# Nanobody design against a Medicago acyltransferase-family protein

The target was an acyl-CoA N-acyltransferase (NAT) superfamily protein from Medicago truncatula, possibly one domain of it.

Target sequence: MANIVGSGSPMIVWNEGTKRFETEDKKAYLEYVLRDNGKVLDLVHTFVPPSKRGLGLASHLTLAAFNHATSHSLSVIPTCSYISETFLPKNPSWNSVVYKESGQSHI

Starting nanobody (VHH): QVQLQESGGGLVQAGGSLRLSCAASGSISSLDSGGWYRQAPGKQREFVAISATGPTLYAGSVKGRFTISRDNAKNTVYLQMNSLEPEDTAVYYCNVKAGRVYYWGQGTQVTVSA

Here is the predicted structure of the unmutated complex.
Amino acid sequence: MANIVGSGSPMIVWNEGTKRFETEDKKAYLEYVLRDNGKVLDLVHTFVPPSKRGLGLASHLTLAAFNHATSHSLSVIPTCSYISETFLPKNPSWNSVVYKESGQSHI
Amino acid sequence: QVQLQESGGGLVQAGGSLRLSCAASGSISSLDSGGWYRQAPGKQREFVAISATGPTLYAGSVKGRFTISRDNAKNTVYLQMNSLEPEDTAVYYCNVKAGRVYYWGQGTQVTVSA
């Protein structure tokens, strides 16, 4: 019997060969491109199939990517609209990992 | 496979302290990172703190009150939570990176009463 309270979050795998963070079954994923000689993680596309919607997978994939960026001293470009428009507004502490040009403040 | 065991949650009055532990075991040589996240009922899981080889990072709402640490010999991540507020009430989840895989714990409840 599955116990919802005791269930863990989905396992996310970093697949360097396909440039993705993905669920173990590979059906949901977050694609990235490395930029700036591998120092910037550009998160370009999130895919969650309709059958897996409503389970928080886009959020979990994004958390794995930001954890990855922090662990490897990368900054993030939130190109994917889910990340820029939904995830970051709800999780503003992660803005500190978002890529800033040359550290200068510009409008 | 890696298994995470969280402990240290419970009920505490506002202003109190708790120390959470997350021990990783199984097929593991080392942790690349360890972190804590929390989820209150009806809300998305939010970042609390992360300890990596380089930077340590805290959510603004807990900075100065919470301290993350690691014991790499024991593959264990800790979260010392001081000056707890009712708004800190949530299920706290450990997340670790080992190899290319990110693992989540089952969660431990923290309840802070006024």
């Amino acid at each position: 019997m599955a116990n919802i309270v005791g269930s863990g979050s989905p396992m996310i795998v970093w697949n360097e060969g396909t440039k993705r963070f993905e669920t173990e079954d590979k059906k949901a994923y977050l694609e990235y491109v490395l930029r700036d000689n591998g120092k910037v993680l550009d998160l370009v596309h999130t895919f969650v199939p309709p059958s897996k919607r409503g389970l928080g997978l886009a959020s979990h994939l994004t958390l794995a990517a930001f954890n990855h960026a922090t662990s490897h001293s990368l900054s993030v470009i939130p190109t994917c609209s889910y990340i820029s428009e939904t995830f970051l507004p709800k999780n503003p502490s992660w803005n500190s990992v978002v890529y800033k040009e040359s550290g200068q403040s510009h409008i | 496979q890696v298994q995470l065991q969280e402990s240290g949650g419970g009920l505490v009055q506002a202003g109190g302290s708790l120390r959470l532990s997350c021990a990783a075991s199984g097929s593991i040589s080392s942790l690349d990172s360890g972190g804590w996240y929390r989820q209150a009922p009806g809300k998305q899981r939010e970042f609390v703190a992360i300890s990596a080889t380089g930077p340590t990072l805290y959510a603004g709402s807990v900075k100065g009150r919470f301290t993350i640490s690691r014991d790499n010999a024991k593959n264990t991540v800790y979260l010392q939570m001081n000056s707890l507020e009712p708004e800190d009430t949530a299920v706290y989840y450990c997340n670790v990176k080992a190899g290319r895989v990110y693992y989540w714990g089952q969660g431990t409840q923290v309840t802070v009463s006024a």

The site comprised target helix residues between H60 and S71 and between S93 and S96, strand residues I12 to W14 and F21, and the G8 to M11 loop. Numbering is sequential along each chain rather than by an antibody scheme.

All structures and binding outcomes here were predicted, and none was measured. Each variant was made from the incumbent, the best design up to that point.

## 1. I50→L/Y102→F

As a result of I50→L/Y102→F, predicted affinity rose sharply. The start had no reliable pose, but now L50 in CDR2 rested against target N67 and T70. F102 in CDR3 made a backbone hydrogen bond with target I12 and packed against I12, F21, A64, N67 and H68. Dropping the hydroxyl may have suited that partly nonpolar surface, though neither edit was tested alone. Both were kept.

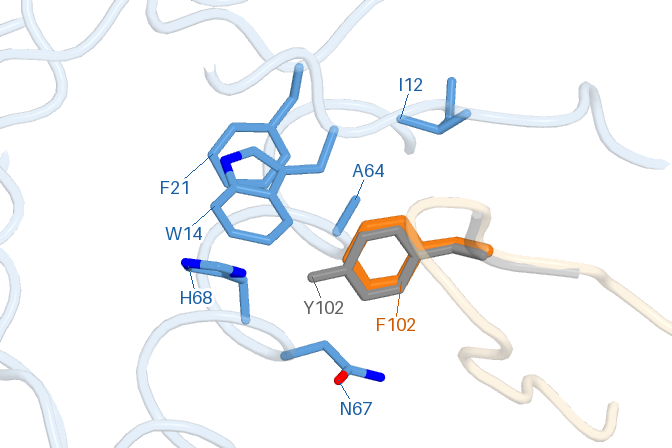
Y102→F beside target I12, F21, A64, N67 and H68, with the old side chain gray, the new one orange and target residues blue. The close-ups each come from a single predicted structure, whose polar contacts are dashed; some don't hold up in repeat predictions, and the text doesn't count them.

## 2. L50→Y/F102→M

For L50→Y/F102→M, the computed verdict was strongly unfavorable. No dependable pose remained to replace the contacts just described. Tyrosine may have been too bulky beside target N67 and T70, but the two edits could not be separated. Neither was kept.

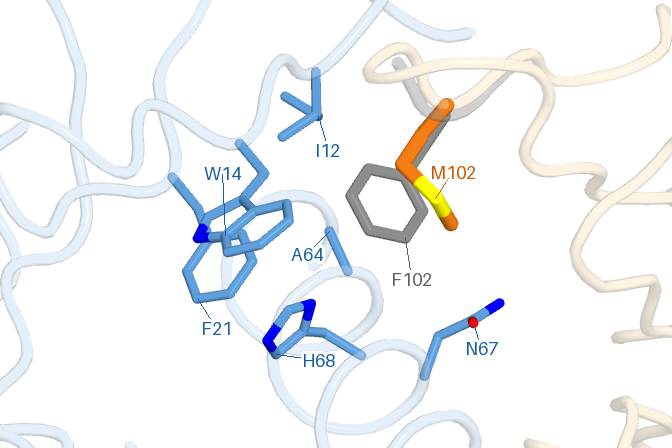
F102→M, overlaid on the incumbent's pose, near target I12, F21, A64 and H68.

## 3. R100→L

Against the incumbent, R100→L was predicted to bind far worse. Leucine preserved this CDR3 position's backbone hydrogen bond and packing with target W14, but lost arginine's salt bridge to target E16. The missing charge was the likely cost, and R100 stayed.

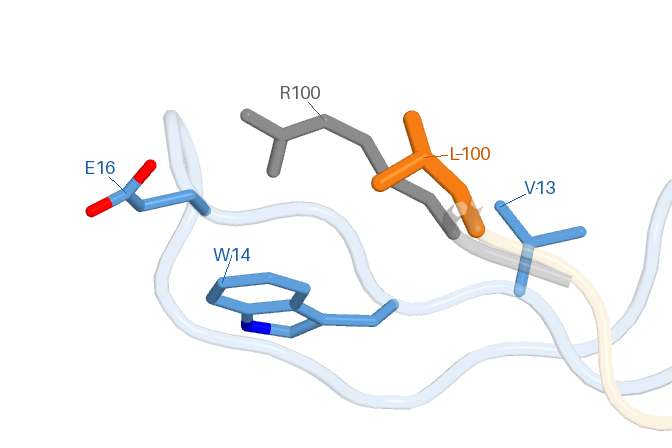
R100→L with target V13, W14 and E16.

## 4. S33→P

With S33→P, modelled affinity improved. Serine in CDR1 had hydrogen-bonded to target N67, whereas proline packed against N67 and S71. Binder N95 also lost its hydrogen bond to N67, but CDR2 gained contacts: L50 with target W94, and A52 and P55 with target T70. Proline's rigid ring may have settled the loops against the helix. The edit was carried forward.

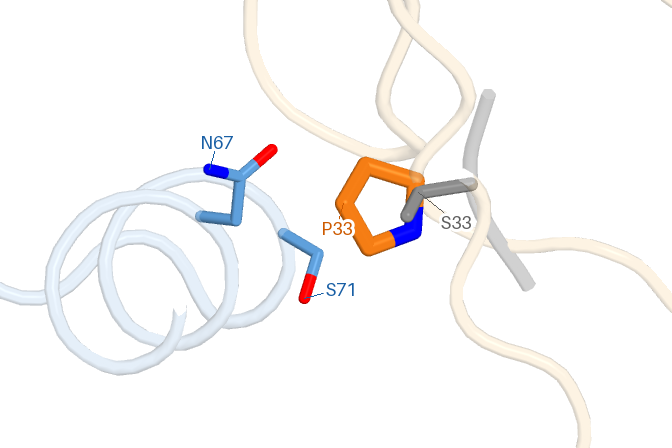
S33→P with target N67 and S71.

## 5. L57→Y/G99→N

The predicted verdict on L57→Y/G99→N was heavily negative, with no trustworthy pose. L57 in CDR2 had leaned on target W94, while G99 in CDR3 had no consistent contact. Glycine may have allowed a turn that asparagine strained, although contacts could not show this. Both edits were dropped.

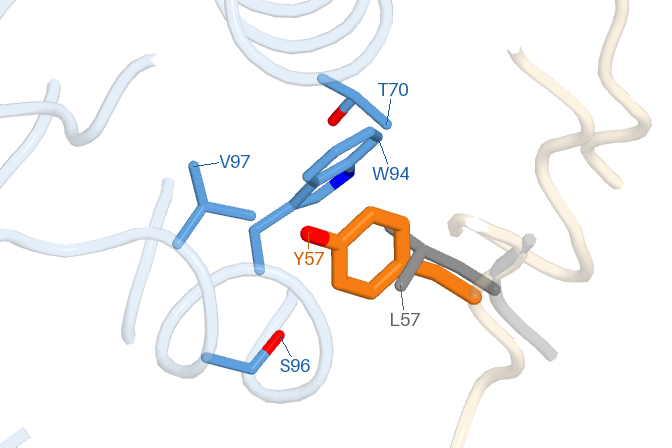
L57→Y near target T70, W94, S96 and V97.

## 6. L50→F/V101→S

L50→F/V101→S was judged a far weaker binder in the model, and its placement became uncertain. L50 had touched target T70 and W94, and V101 in CDR3 had touched target M11. A ring could have crowded the first spot, or serine could have offered methionine too little nonpolar surface. The incumbent stood.

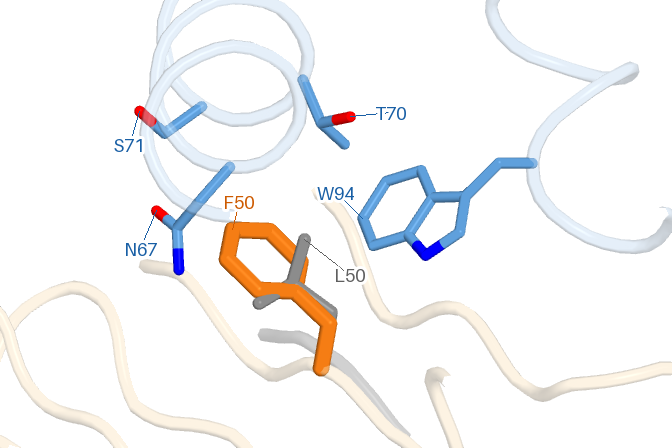
L50→F among target N67, T70, S71 and W94.

## 7. K97→L

K97→L lowered predicted affinity. Lysine in CDR3 had hydrogen-bonded to target H68, while leucine found no stable contact. The edit apparently gave up a polar interaction without supplying packing in return, and it was discarded.

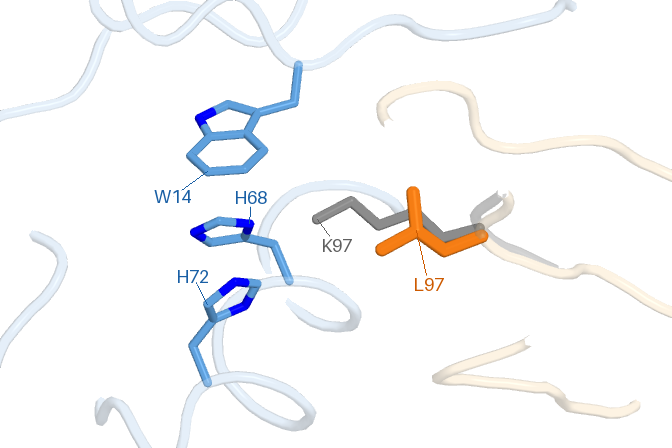
K97→L near target W14, H68 and H72.

## 8. L57→Y/K97→F/F102→M

For L57→Y/K97→F/F102→M, the computed verdict was favorable. F97 traded lysine's hydrogen bond for packing on target A64, N67 and H68, all previously touched by F102. M102 kept the backbone bond to target I12 and lay against I12, L63 and A64. Position 57 moved from target W94 to T70, while binder F47 lost W94 and P55 lost T70.

The ring at 97 seemed to take over part of the old ring's job, which might explain why methionine was tolerated here. No edit could claim the gain alone, but Y57 and M102, each previously part of a losing pair, were evidently acceptable in this setting. All three were kept.

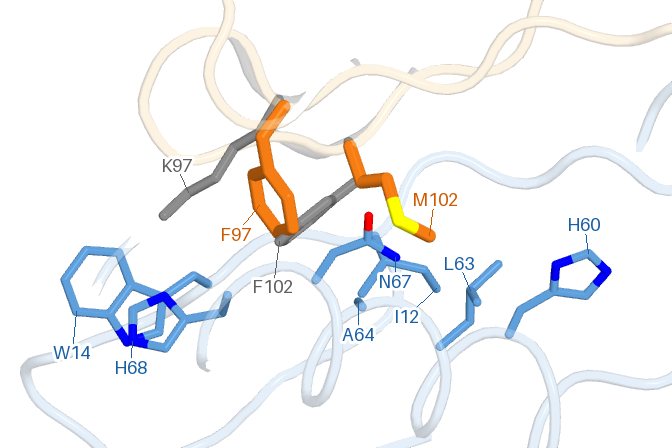
F102→M and K97→F with target I12, L63, A64, N67 and H68.

## 9. D32→Q/P33→L

Compared with the new incumbent, D32→Q/P33→L was predicted to bind much more weakly and gave no credible pose. Both CDR1 residues had contacted target S71, and P33 had also touched N67. Longer, more flexible side chains may have disturbed that fit. Neither edit was retained.

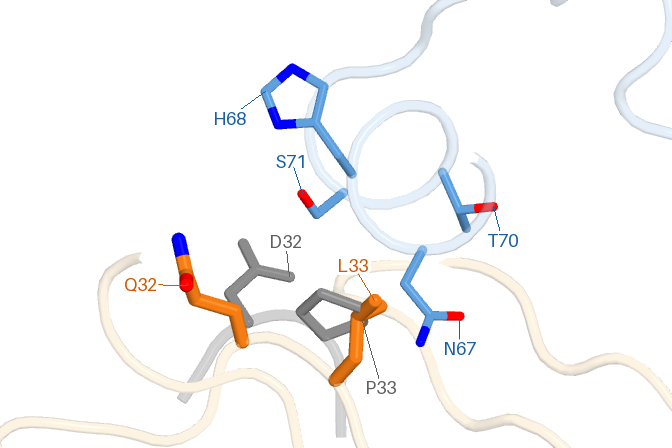
P33→L and D32→Q near target N67, H68, T70 and S71.

## 10. D32→F/M102→V

After D32→F/M102→V, expected affinity fell steeply and the pose was unresolved. Phenylalanine put a large ring where aspartate had met the small, polar target S71. Valine may have lacked methionine's reach across target I12, L63 and A64. Either could have been responsible, and both were rejected.

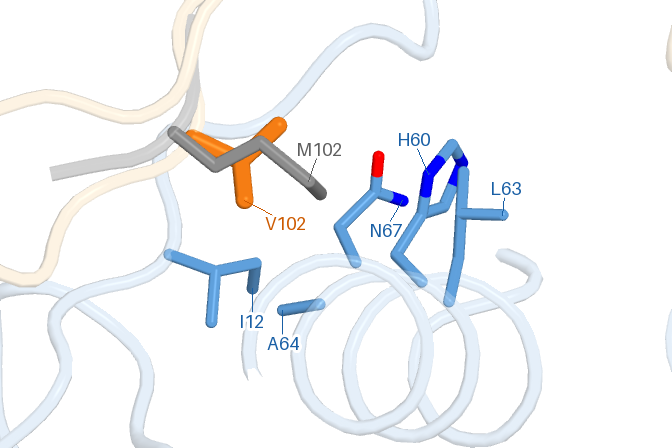
M102→V, overlaid on the incumbent's pose, near target I12, L63 and A64.

## 11. N95→D/R100→L/Y103→R

The modelled verdict on N95→D/R100→L/Y103→R was very unfavorable, with no reliable pose. In CDR3, N95 had only grazed target L63 and N67, R100 had bonded and packed with target W14, and Y103 had rested on target M11. R100→L had already hurt alone, although this incumbent lacked the E16 salt bridge. New charges beside the nonpolar L63 and M11 may also have contributed. None was kept.

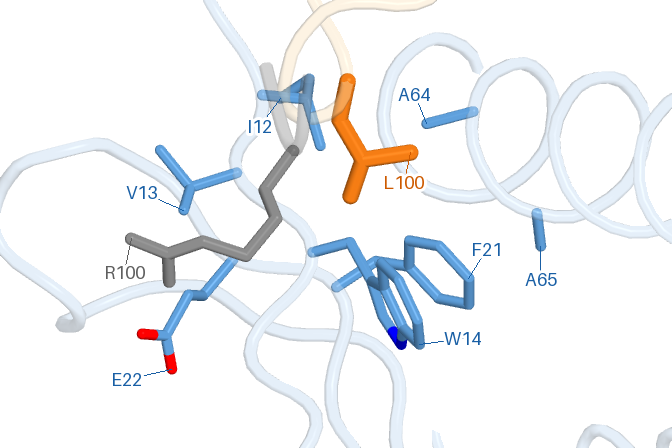
R100→L, overlaid on the incumbent's pose, near target I12, V13 and W14.

## 12. P55→V/Y57→F

Predicted binding for P55→V/Y57→F was about equal to the incumbent's. V55 packed on target T70, which proline had only brushed, and position 57 shifted from T70 to W94. Binder F47 regained target W94, while M102 gained target N67 and lost its packing on I12. These exchanges seemed to balance out, and the incumbent remained.

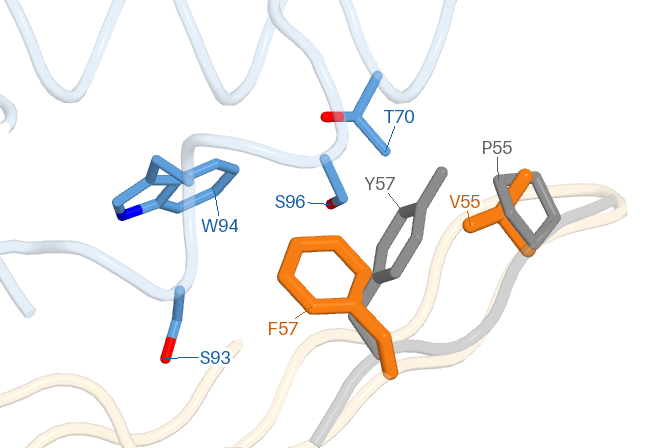
Y57→F and P55→V with target T70, S93, W94 and S96.

## 13. L50→A/Y57→R

L50→A/Y57→R brought a large loss of predicted affinity and left no convincing pose. L50 had bridged target T70 and W94, with Y57 also on T70. Alanine removed nonpolar bulk and arginine added charge, so either could have undermined CDR2 packing. Both were discarded.

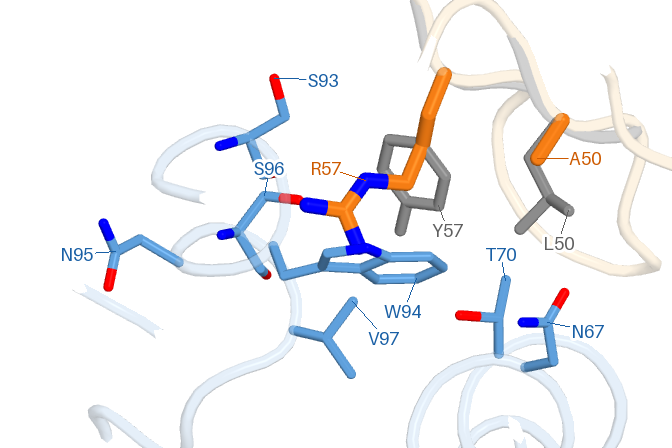
Y57→R and L50→A, overlaid on the incumbent's pose, near target N67, T70 and W94.

## 14. F97→V/V101→Q

For F97→V/V101→Q, the computed verdict was sharply negative, and the model could not place the binder reliably. Valine was probably too short to cover target A64, N67 and H68 as F97 had. Glutamine brought a polar amide where V101 had met target M11 and V13. Neither edit advanced.

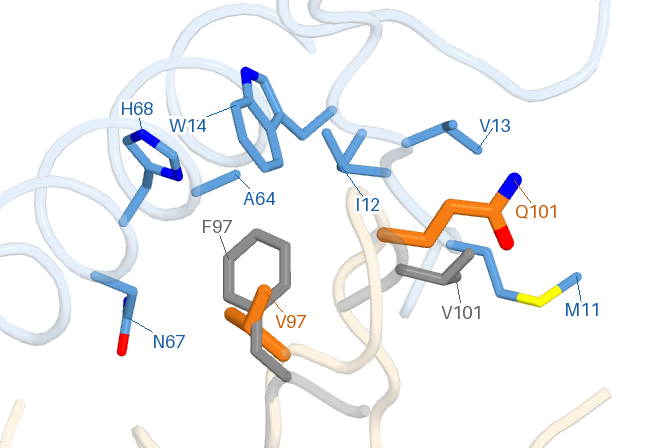
F97→V and V101→Q, overlaid on the incumbent's pose, near target M11, V13, A64, N67 and H68.

## 15. F97→L/Y103→N

F97→L/Y103→N was predicted to bind far worse than the incumbent, without a settled pose. It removed the rings lying on the target helix at A64, N67 and H68 and on target M11. Leucine had found no stable contact at 97 in variant 7, though N103 may have shared the blame here. Both rings stayed.

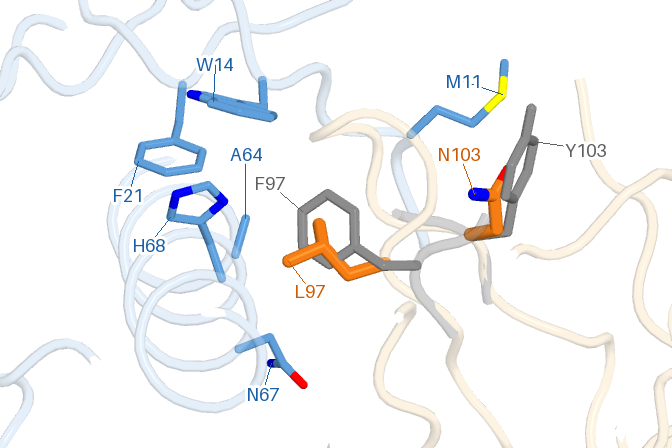
F97→L and Y103→N, overlaid on the incumbent's pose, near target M11, A64, N67 and H68.

## 16. D32→N/P33→N

With D32→N/P33→N, modelled affinity dropped greatly and no firm pose emerged. D32 and P33 had sat against target S71, with P33 also on N67. Asparagine preserved roughly aspartate's shape but removed its charge, and at 33 it gave up proline's rigidity. Either change could have unsettled CDR1, and neither was kept.

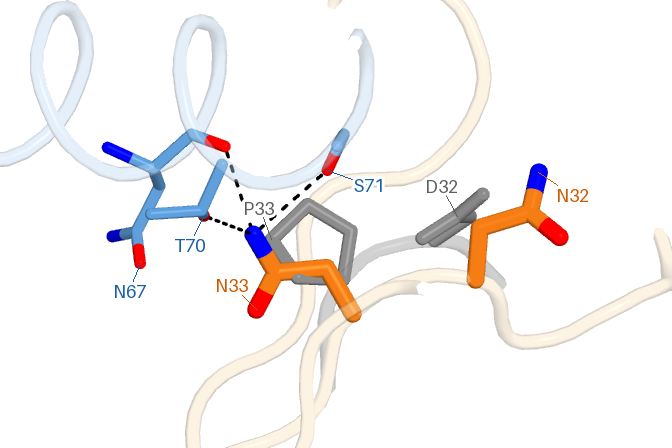
P33→N and D32→N near target N67, T70 and S71.

## The resulting design

Variant 8 was the best overall, carrying S33→P/I50→L/L57→Y/K97→F/Y102→M relative to the start. It had a confidently modelled interface and far better predicted binding than the starting nanobody.

Final sequence: QVQLQESGGGLVQAGGSLRLSCAASGSISSLDPGGWYRQAPGKQREFVALSATGPTYYAGSVKGRFTISRDNAKNTVYLQMNSLEPEDTAVYYCNVFAGRVMYWGQGTQVTVSA

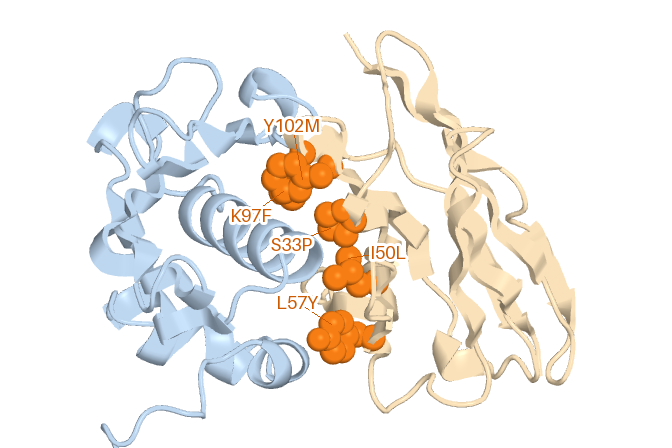
The whole final complex, with the target pale blue, the binder pale orange and side chains that differ from the start as orange spheres.

## What the target wanted

The predictions favored a CDR3 paired with the target strand, through backbone bonds from binder R100 to target W14 and from binder M102 to target I12. Arginine was preferred over leucine at 100, with nonpolar V101 and aromatic Y103 covering target M11. The helix face at target A64, N67 and H68 suited a phenylalanine, supplied from binder 102 or, in the best design, from 97 alongside M102.

Further along that helix, the models favored proline at binder 33 beside D32, and a mid-sized leucine at 50 against target T70 and W94. Binder 55 and 57 tolerated conservative hydrophobic changes. The framework completed the interface, with Y37 and W104 on target L63, F47 on target S93, and R45 hydrogen-bonded to target S9.

The predictions argued against leucine at binder 97 or 100, the only substitutions shown to hurt on their own. Evidence from combined edits also cautioned against aromatics or alanine at 50, polar replacements at 101 and 103, and replacing D32, P33 or G99.